# Substitutions in a minibinder for GrpE

A tyrosine stands among the leucines, isoleucines and methionines of a helical surface on the target, protein GrpE from Euryarchaeota. The starting design, a 71-residue minibinder, lays two helices against this site and is the first running best. All structures and binding effects described here come from computation, not from experiment.

Target sequence: MTEENEIFENNEDKITELENKIAELEKQLSESESKLKEHYDRLLRSEADFQNLKKRTEKEKDDTRKFALQEIMTGILNVLDHIERGIKAYKDADKENLDKVEVLKGMELIYKDLRDVLSSHGLCEIECMGKEFDPFYHEALATICSEETDDNTVVEEFQKGYILNDRVIRPSRVKVTKRE

Starting design: SPEKEYQLLMYTLEALDILEATIDVLRDGVANEPTATDEAIAAFFSAMDDLFDRLLDTDDKIKDAIEAINQ

Predicted starting complex, target first:
Amino acid sequence: MTEENEIFENNEDKITELENKIAELEKQLSESESKLKEHYDRLLRSEADFQNLKKRTEKEKDDTRKFALQEIMTGILNVLDHIERGIKAYKDADKENLDKVEVLKGMELIYKDLRDVLSSHGLCEIECMGKEFDPFYHEALATICSEETDDNTVVEEFQKGYILNDRVIRPSRVKVTKRE
Amino acid sequence: SPEKEYQLLMYTLEALDILEATIDVLRDGVANEPTATDEAIAAFFSAMDDLFDRLLDTDDKIKDAIEAINQ
């Protein structure tokens, strides 16, 4: 009788200890499930925000490009008008007495004006000399073997490339190195 | 139209190329090579005249816009 009571009390103590462990594990599981739900809800919201931002950004890029082209046209046409006047003046000029220094100064002013109009509206030159060839920005027209430069390096620019508002309008035409 | 605006931009980039190449020749040659500079100047104006002929043949609206700016 006494021995049976000791066994019974011992089993009740073990049952109570296991019930406490189960309650602790259930609490930990509930906390983990709650954190997982919070992370999942944040992920869903972040993905929705990203899709909305992406859609809005694409529209804004299209609108910006459209308006930039409209504004740039007036500036371009003004400079082209100056070039046309220069052509007419050259046709009428006494070529034997042409002031070549003044012609050069005029060309330099027109070149600067045209570059300024284009750059003020977001047109940028592609920097390519000494850089690794990238078919997104460059078009290779020639290759040369060189021991002094790494393979696939731009070593000559035949024609300047241009970017307008992050879009390549014309790639740089270049010569690149090859080991073979 | 957007297509014609891109075409004007492409012709403008060609004008930049012609200007840059000619300026480089003239800067080197004005003091040192008078005959070569005469040839470079003539080539420049011939190339620009050809460029304008192609531009104006492509679109009468561009011609009208150029004339309006002269007002």
């Amino acid at each position: 009788m006494t021995e049976e009571n000791e066994i019974f009390e011992n089993n009740e103590d073990k049952i109570t200890e296991l019930e406490n462990k189960i309650a602790e594990l259930e609490k930990q599981l509930s906390e983990s499930e709650s954190k997982l739900k919070e992370h999942y809800d944040r992920l869903l919201r972040s993905e929705a925000d990203f899709q909305n931002l992406k859609k809005r950004t694409e529209k804004e890029k299209d609108d910006t490009r459209k308006f930039a082209l409209q504004e740039i046209m007036t500036g371009i046409l003004n400079v082209l008008d100056h070039i046309e006047r220069g052509i007419k003046a050259y046709k009428d000029a006494d070529k034997e007495n042409l002031d070549k220094v003044e012609v050069l100064k005029g060309m330099e002013l027109i070149y600067k004006d045209l570059r300024d109009v284009l750059s003020s509206h977001g047109l940028c030159e592609i920097e390519c000399m000494g850089k690794e060839f990238d078919p997104f920005y460059h078009e290779a027209l020639a290759t040369i073997c060189s021991e002094e430069t790494d393979d696939n390096t731009v070593v000559e620019e035949f024609q300047k490339g241009y970017i307008l508002n992050d879009r390549v309008i014309r790639p740089s035409r270049v010569k690149v190195t090859k080991r073979e | 139209s957007p297509e014609k605006e891109y075409q004007l931009l492409m012709y403008t980039l060609e004008a930049l190329d012609i200007l840059e190449a000619t300026i480089d020749v003239l800067r080197d040659g004005v003091a040192n090579e008078p005959t070569a500079t005469d040839e470079a100047i003539a080539a420049f104006f011939s190339a620009m005249d050809d460029l304008f002929d192609r531009l104006l043949d492509t679109d009468d609206k561009i011609k009208d816009a150029i004339e309006a700016i002269n007002q």

## T to R at position 37

The binder's loop residue T37 only grazes target K100. What does arginine do here?

Prediction: Computed binding is about the same. R37 also just grazes K100, so this position probably contributes little.

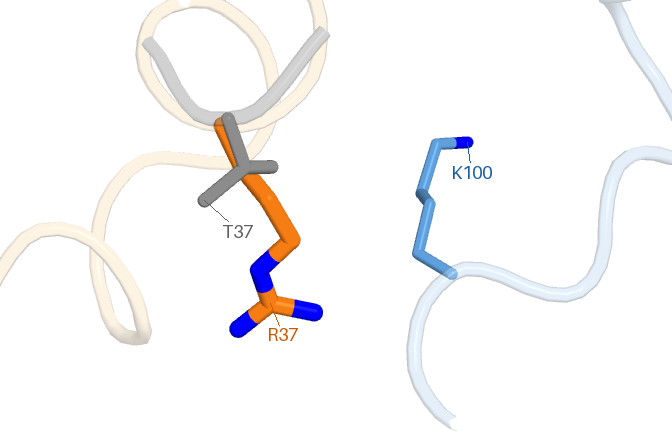
T to R at position 37 beside target K100, with the old side chain gray, the new one orange and target residues blue. Here and below, any dashes link polar atoms that lie close in one sampled model; the text follows the consensus of the predictions, so the two can differ.

## D to V at position 49

D49, on the binder's second helix, touches target I87 and forms a salt bridge with K91. How does uncharged valine compare?

Prediction: Binding is expected to hold steady. V49 keeps I87 but loses the bridge, which appears dispensable.

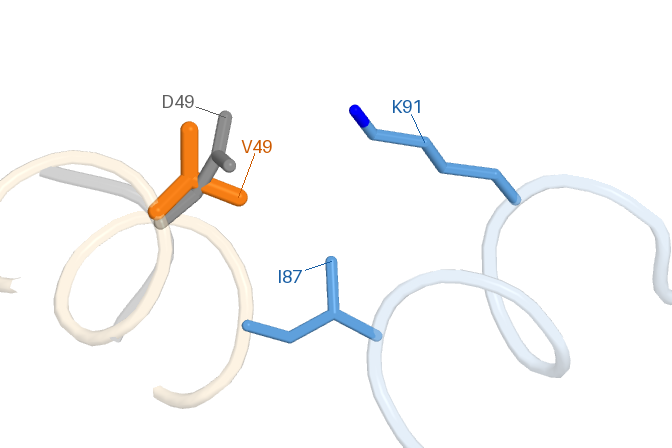
D to V at position 49, with target I87 and K91.

## N to G at position 70

Near the binder's end, N70 brushes target D81 and R85. What if its side chain goes?

Prediction: Computed binding hardly moves. G70 is just as marginal, suggesting that the side chain adds little.

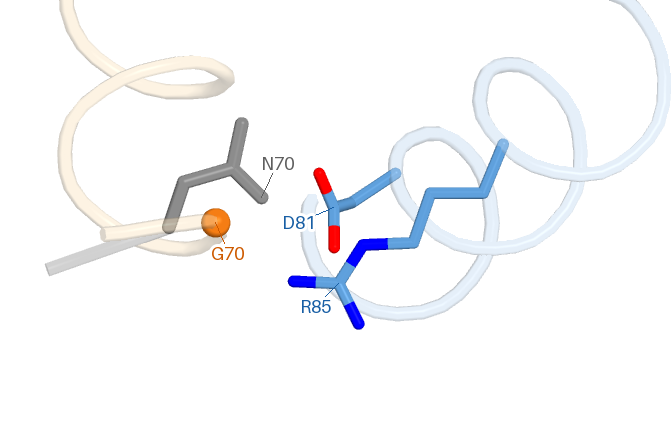
N to G at position 70, with target D81 and R85.

## Y to I at position 6

Y6, early in the binder's first helix, skims target L69 and I169. How does isoleucine fare?

Prediction: The design is a comparable predicted binder. I6 makes no lasting contact, but there was little to lose.

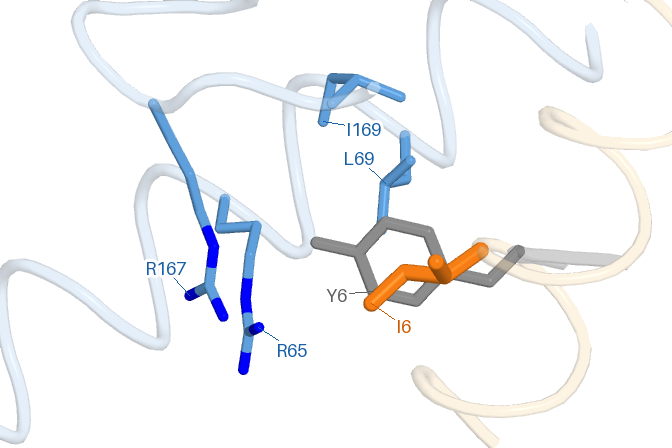
Y to I at position 6, with target L69 and I169.

## L to W at position 16

The binder's first-helix L16 nestles among target Y111, L114, L118 and Y162. What happens with tryptophan?

Prediction: Computed binding goes down. W16 keeps those neighbors, adds R115 and L123 and hydrogen-bonds to Y111, while binder E20 loses its packing against target K160. The large ring may crowd the site, though the contacts alone do not explain the drop.

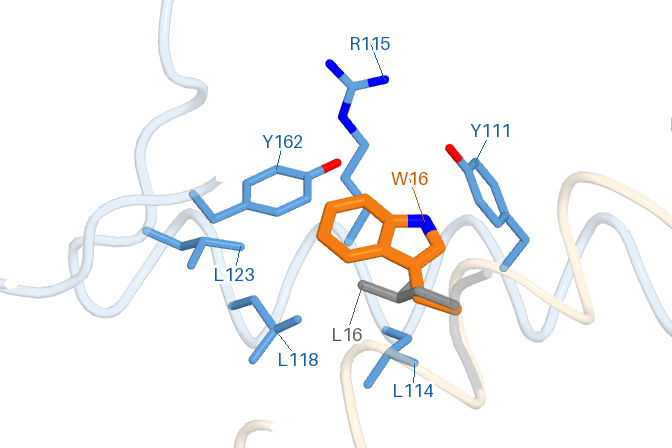
L to W at position 16, with target Y111, L114, R115, L118, L123 and Y162.

## F to I at position 45

F45, on the binder's second helix, lies against target G86, I87 and Y90. What does isoleucine change?

Prediction: Expected binding stays roughly level. I45 loses G86 but keeps I87 and Y90, so a ring seems optional.

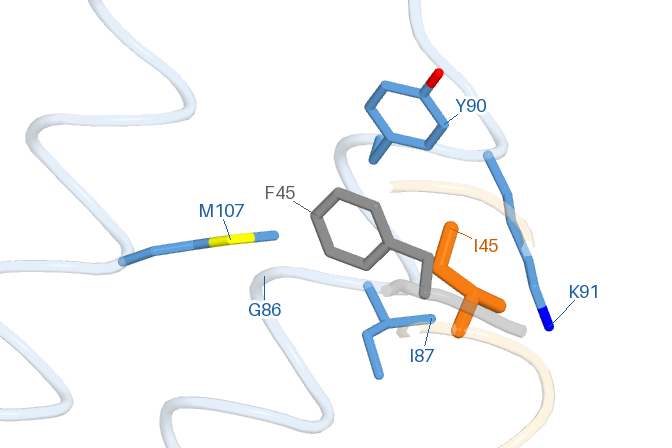
F to I at position 45, with target G86, I87 and Y90.

## L to A at position 13

The binder's first-helix L13 rests against Y162 and R170 on the target's strands. What follows from shortening it?

Prediction: The substitution is predicted to weaken binding greatly. A13 reaches only Y162, the binder repositions, and its L16 and L19 lose contacts. Alanine is probably too small to brace the helix here.

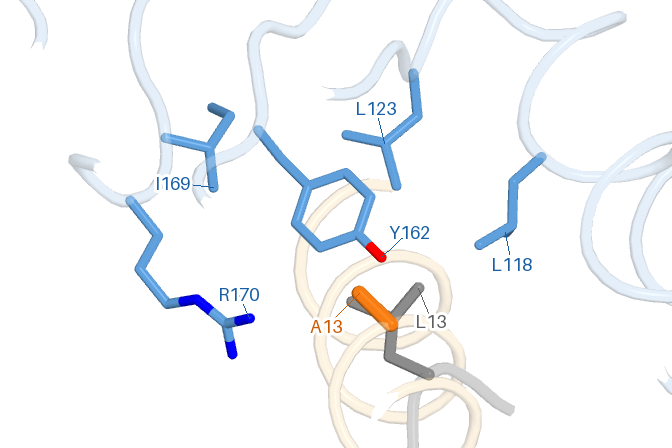
L to A at position 13, with target Y162 and R170.

## T to V at position 12

T12, on the binder's first helix, meets target I76, L114 and L118. How does similarly shaped valine do?

Prediction: Computed binding goes up, and this design becomes the running best. V12 has the same neighbors, whose hydrocarbon side chains likely suit a methyl group better than threonine's hydroxyl. Later designs carry V12.

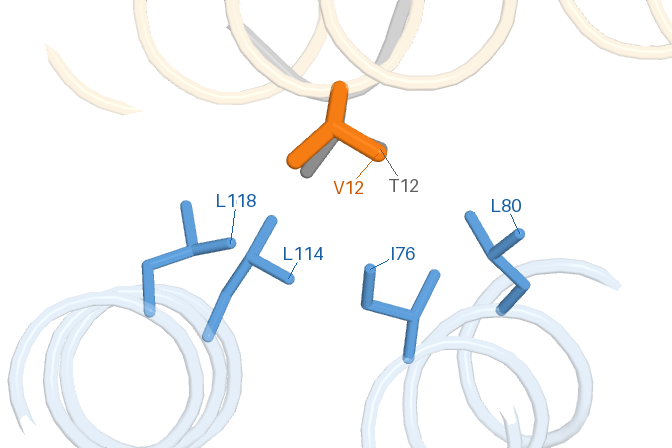
T to V at position 12, with target I76, L114 and L118.

## L to W at position 13

Binder L13 still contacts target Y162 and R170. What about enlarging it?

Prediction: Modelled binding matches the running best, more or less. The binder resettles, with W13 against target L118, L123 and Y162, and binder D17 loses its hydrogen bond to target Q159. Unlike alanine, tryptophan may supply enough packing to offset its losses.

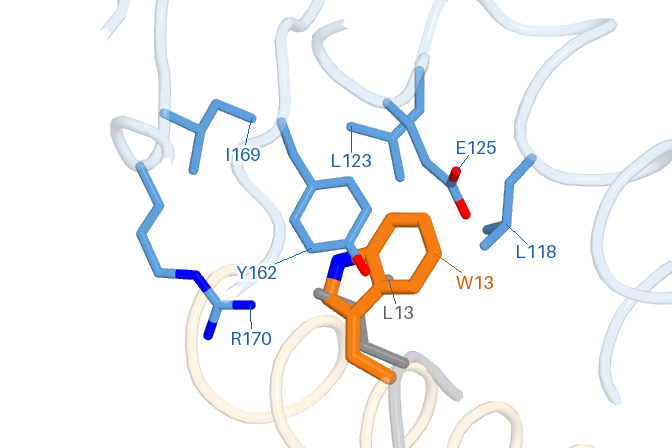
L to W at position 13, with target L118, L123, Y162 and R170.

## D to Y at position 17

D17, on the binder's first helix, hydrogen-bonds to target Q159 and forms a salt bridge with R170. How does tyrosine compare?

Prediction: This is a much poorer predicted binder. Y17 finds no stable partner, and binder L16 leaves target Y162. The short, negative aspartate probably anchors the helix to the target's strands.

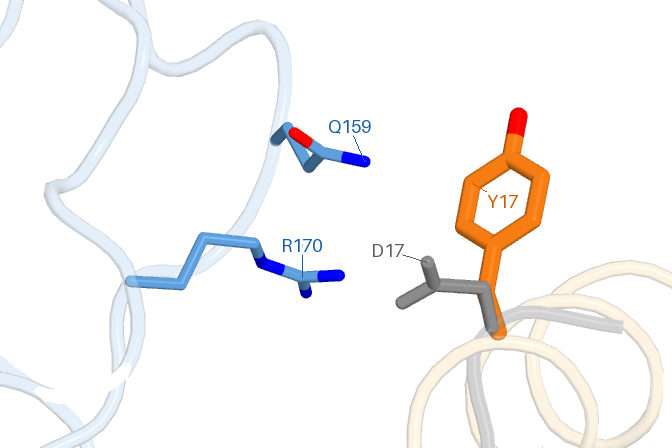
D to Y at position 17, with target Q159 and R170.

## E to V at position 20

One turn along, binder E20 touches target Y111 and forms a salt bridge with K160. What does valine do?

Prediction: Computed binding is essentially unchanged. V20 retains only Y111, implying that the bridge matters little.

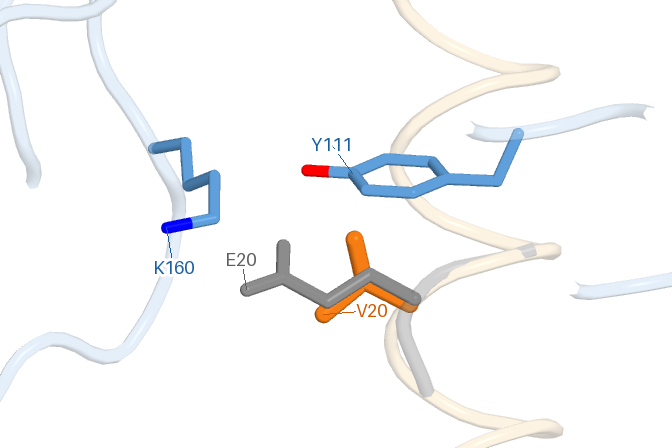
E to V at position 20, with target Y111 and K160.

## F to L at position 45

Binder F45 remains against target G86, I87 and Y90. How does leucine fare?

Prediction: Leucine is predicted to weaken binding. L45 keeps I87 and Y90, just as isoleucine did without penalty, so these contacts do not explain the difference. Branching may matter, but this design also carries V12.

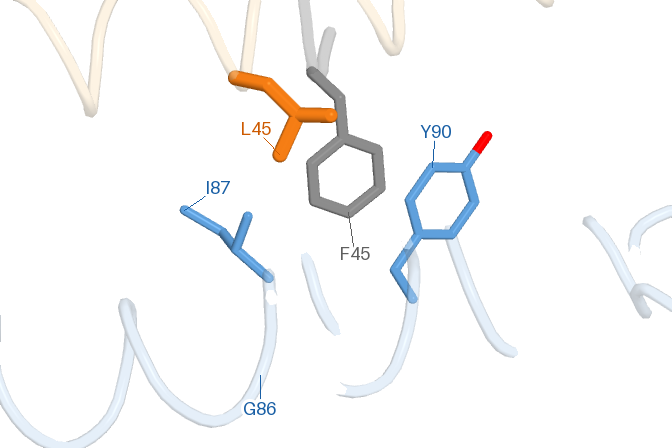
F to L at position 45, with target G86, I87 and Y90.

## I to W at position 23

The binder's first-helix I23 sits among target L104, M107, E108 and Y111. What happens with a bulkier residue?

Prediction: Computed binding goes down sharply. W23 keeps only E108 and Y111, while binder V12 loses target L114 and binder L19 loses target M107 and I110. The ring likely disturbs the fit along the helix.

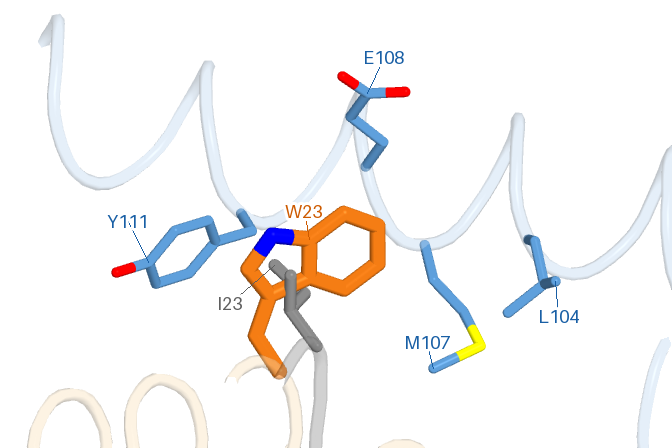
I to W at position 23, with target L104, M107, E108 and Y111.

## V to F at position 12

Binder V12 lies against target I76, L114 and L118. What does phenylalanine change?

Prediction: Predicted binding is on a par with the running best, which keeps valine. F12 trades L114 for L80, suggesting that nonpolar character matters more here than size.

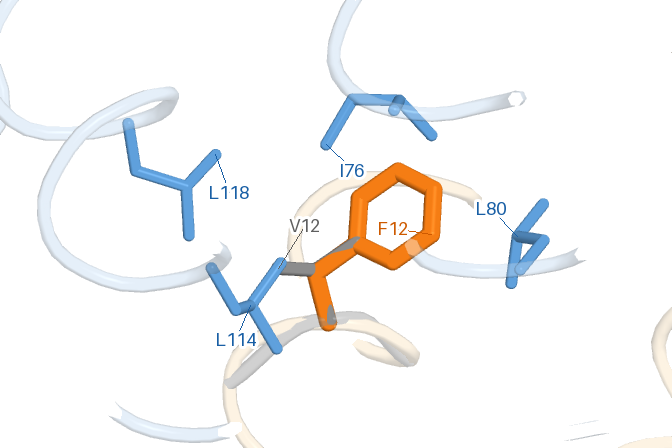
V to F at position 12, with target I76, L80, L114 and L118.

## D to V at position 59

D59, on the binder's second helix, has no consistent target contact. How does valine compare?

Prediction: The substitution is predicted to strengthen binding, giving a new running best. The binder takes a different position, with V59 against target L80, I83 and E84, and binder F52 and L55 against target I87. Valine probably lets the helix cover a greasy patch where aspartate would be costly to bury and repelled by E84.

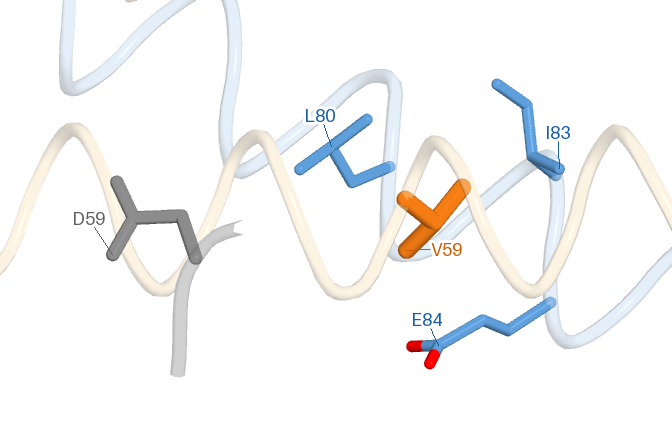
D to V at position 59, with the old binder laid onto the new pose, beside target L80, I83 and E84.

## The resulting design

The overall best carries T to V at position 12 and D to V at position 59. It is a far better predicted binder than the start, with a confidently modelled interface.

Final design: SPEKEYQLLMYVLEALDILEATIDVLRDGVANEPTATDEAIAAFFSAMDDLFDRLLDTVDKIKDAIEAINQ

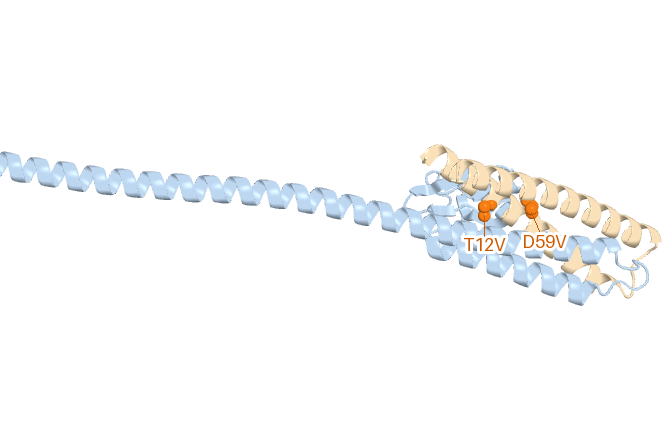
The whole final complex, with the target pale blue, the binder pale orange and side chains that differ from the start as orange spheres.

## What this target wants

The predictions favor nonpolar side chains against the target's helices: valine or phenylalanine at binder position 12, facing target I76 and L118, and valine at 59, facing target L80 and I83. Around target Y111, they favor the binder's medium-sized L16 and I23. Against the target's strands, they favor a substantial hydrophobic residue at binder position 13 and aspartate at 17, paired with target R170.

Binder position 45 accepts phenylalanine or isoleucine. Positions 6, 20, 37, 49 and 70 each tolerate the one substitution tried, even where it removes a salt bridge. The predictions argue against tryptophan at 16 or 23, alanine at 13, tyrosine at 17 and leucine at 45.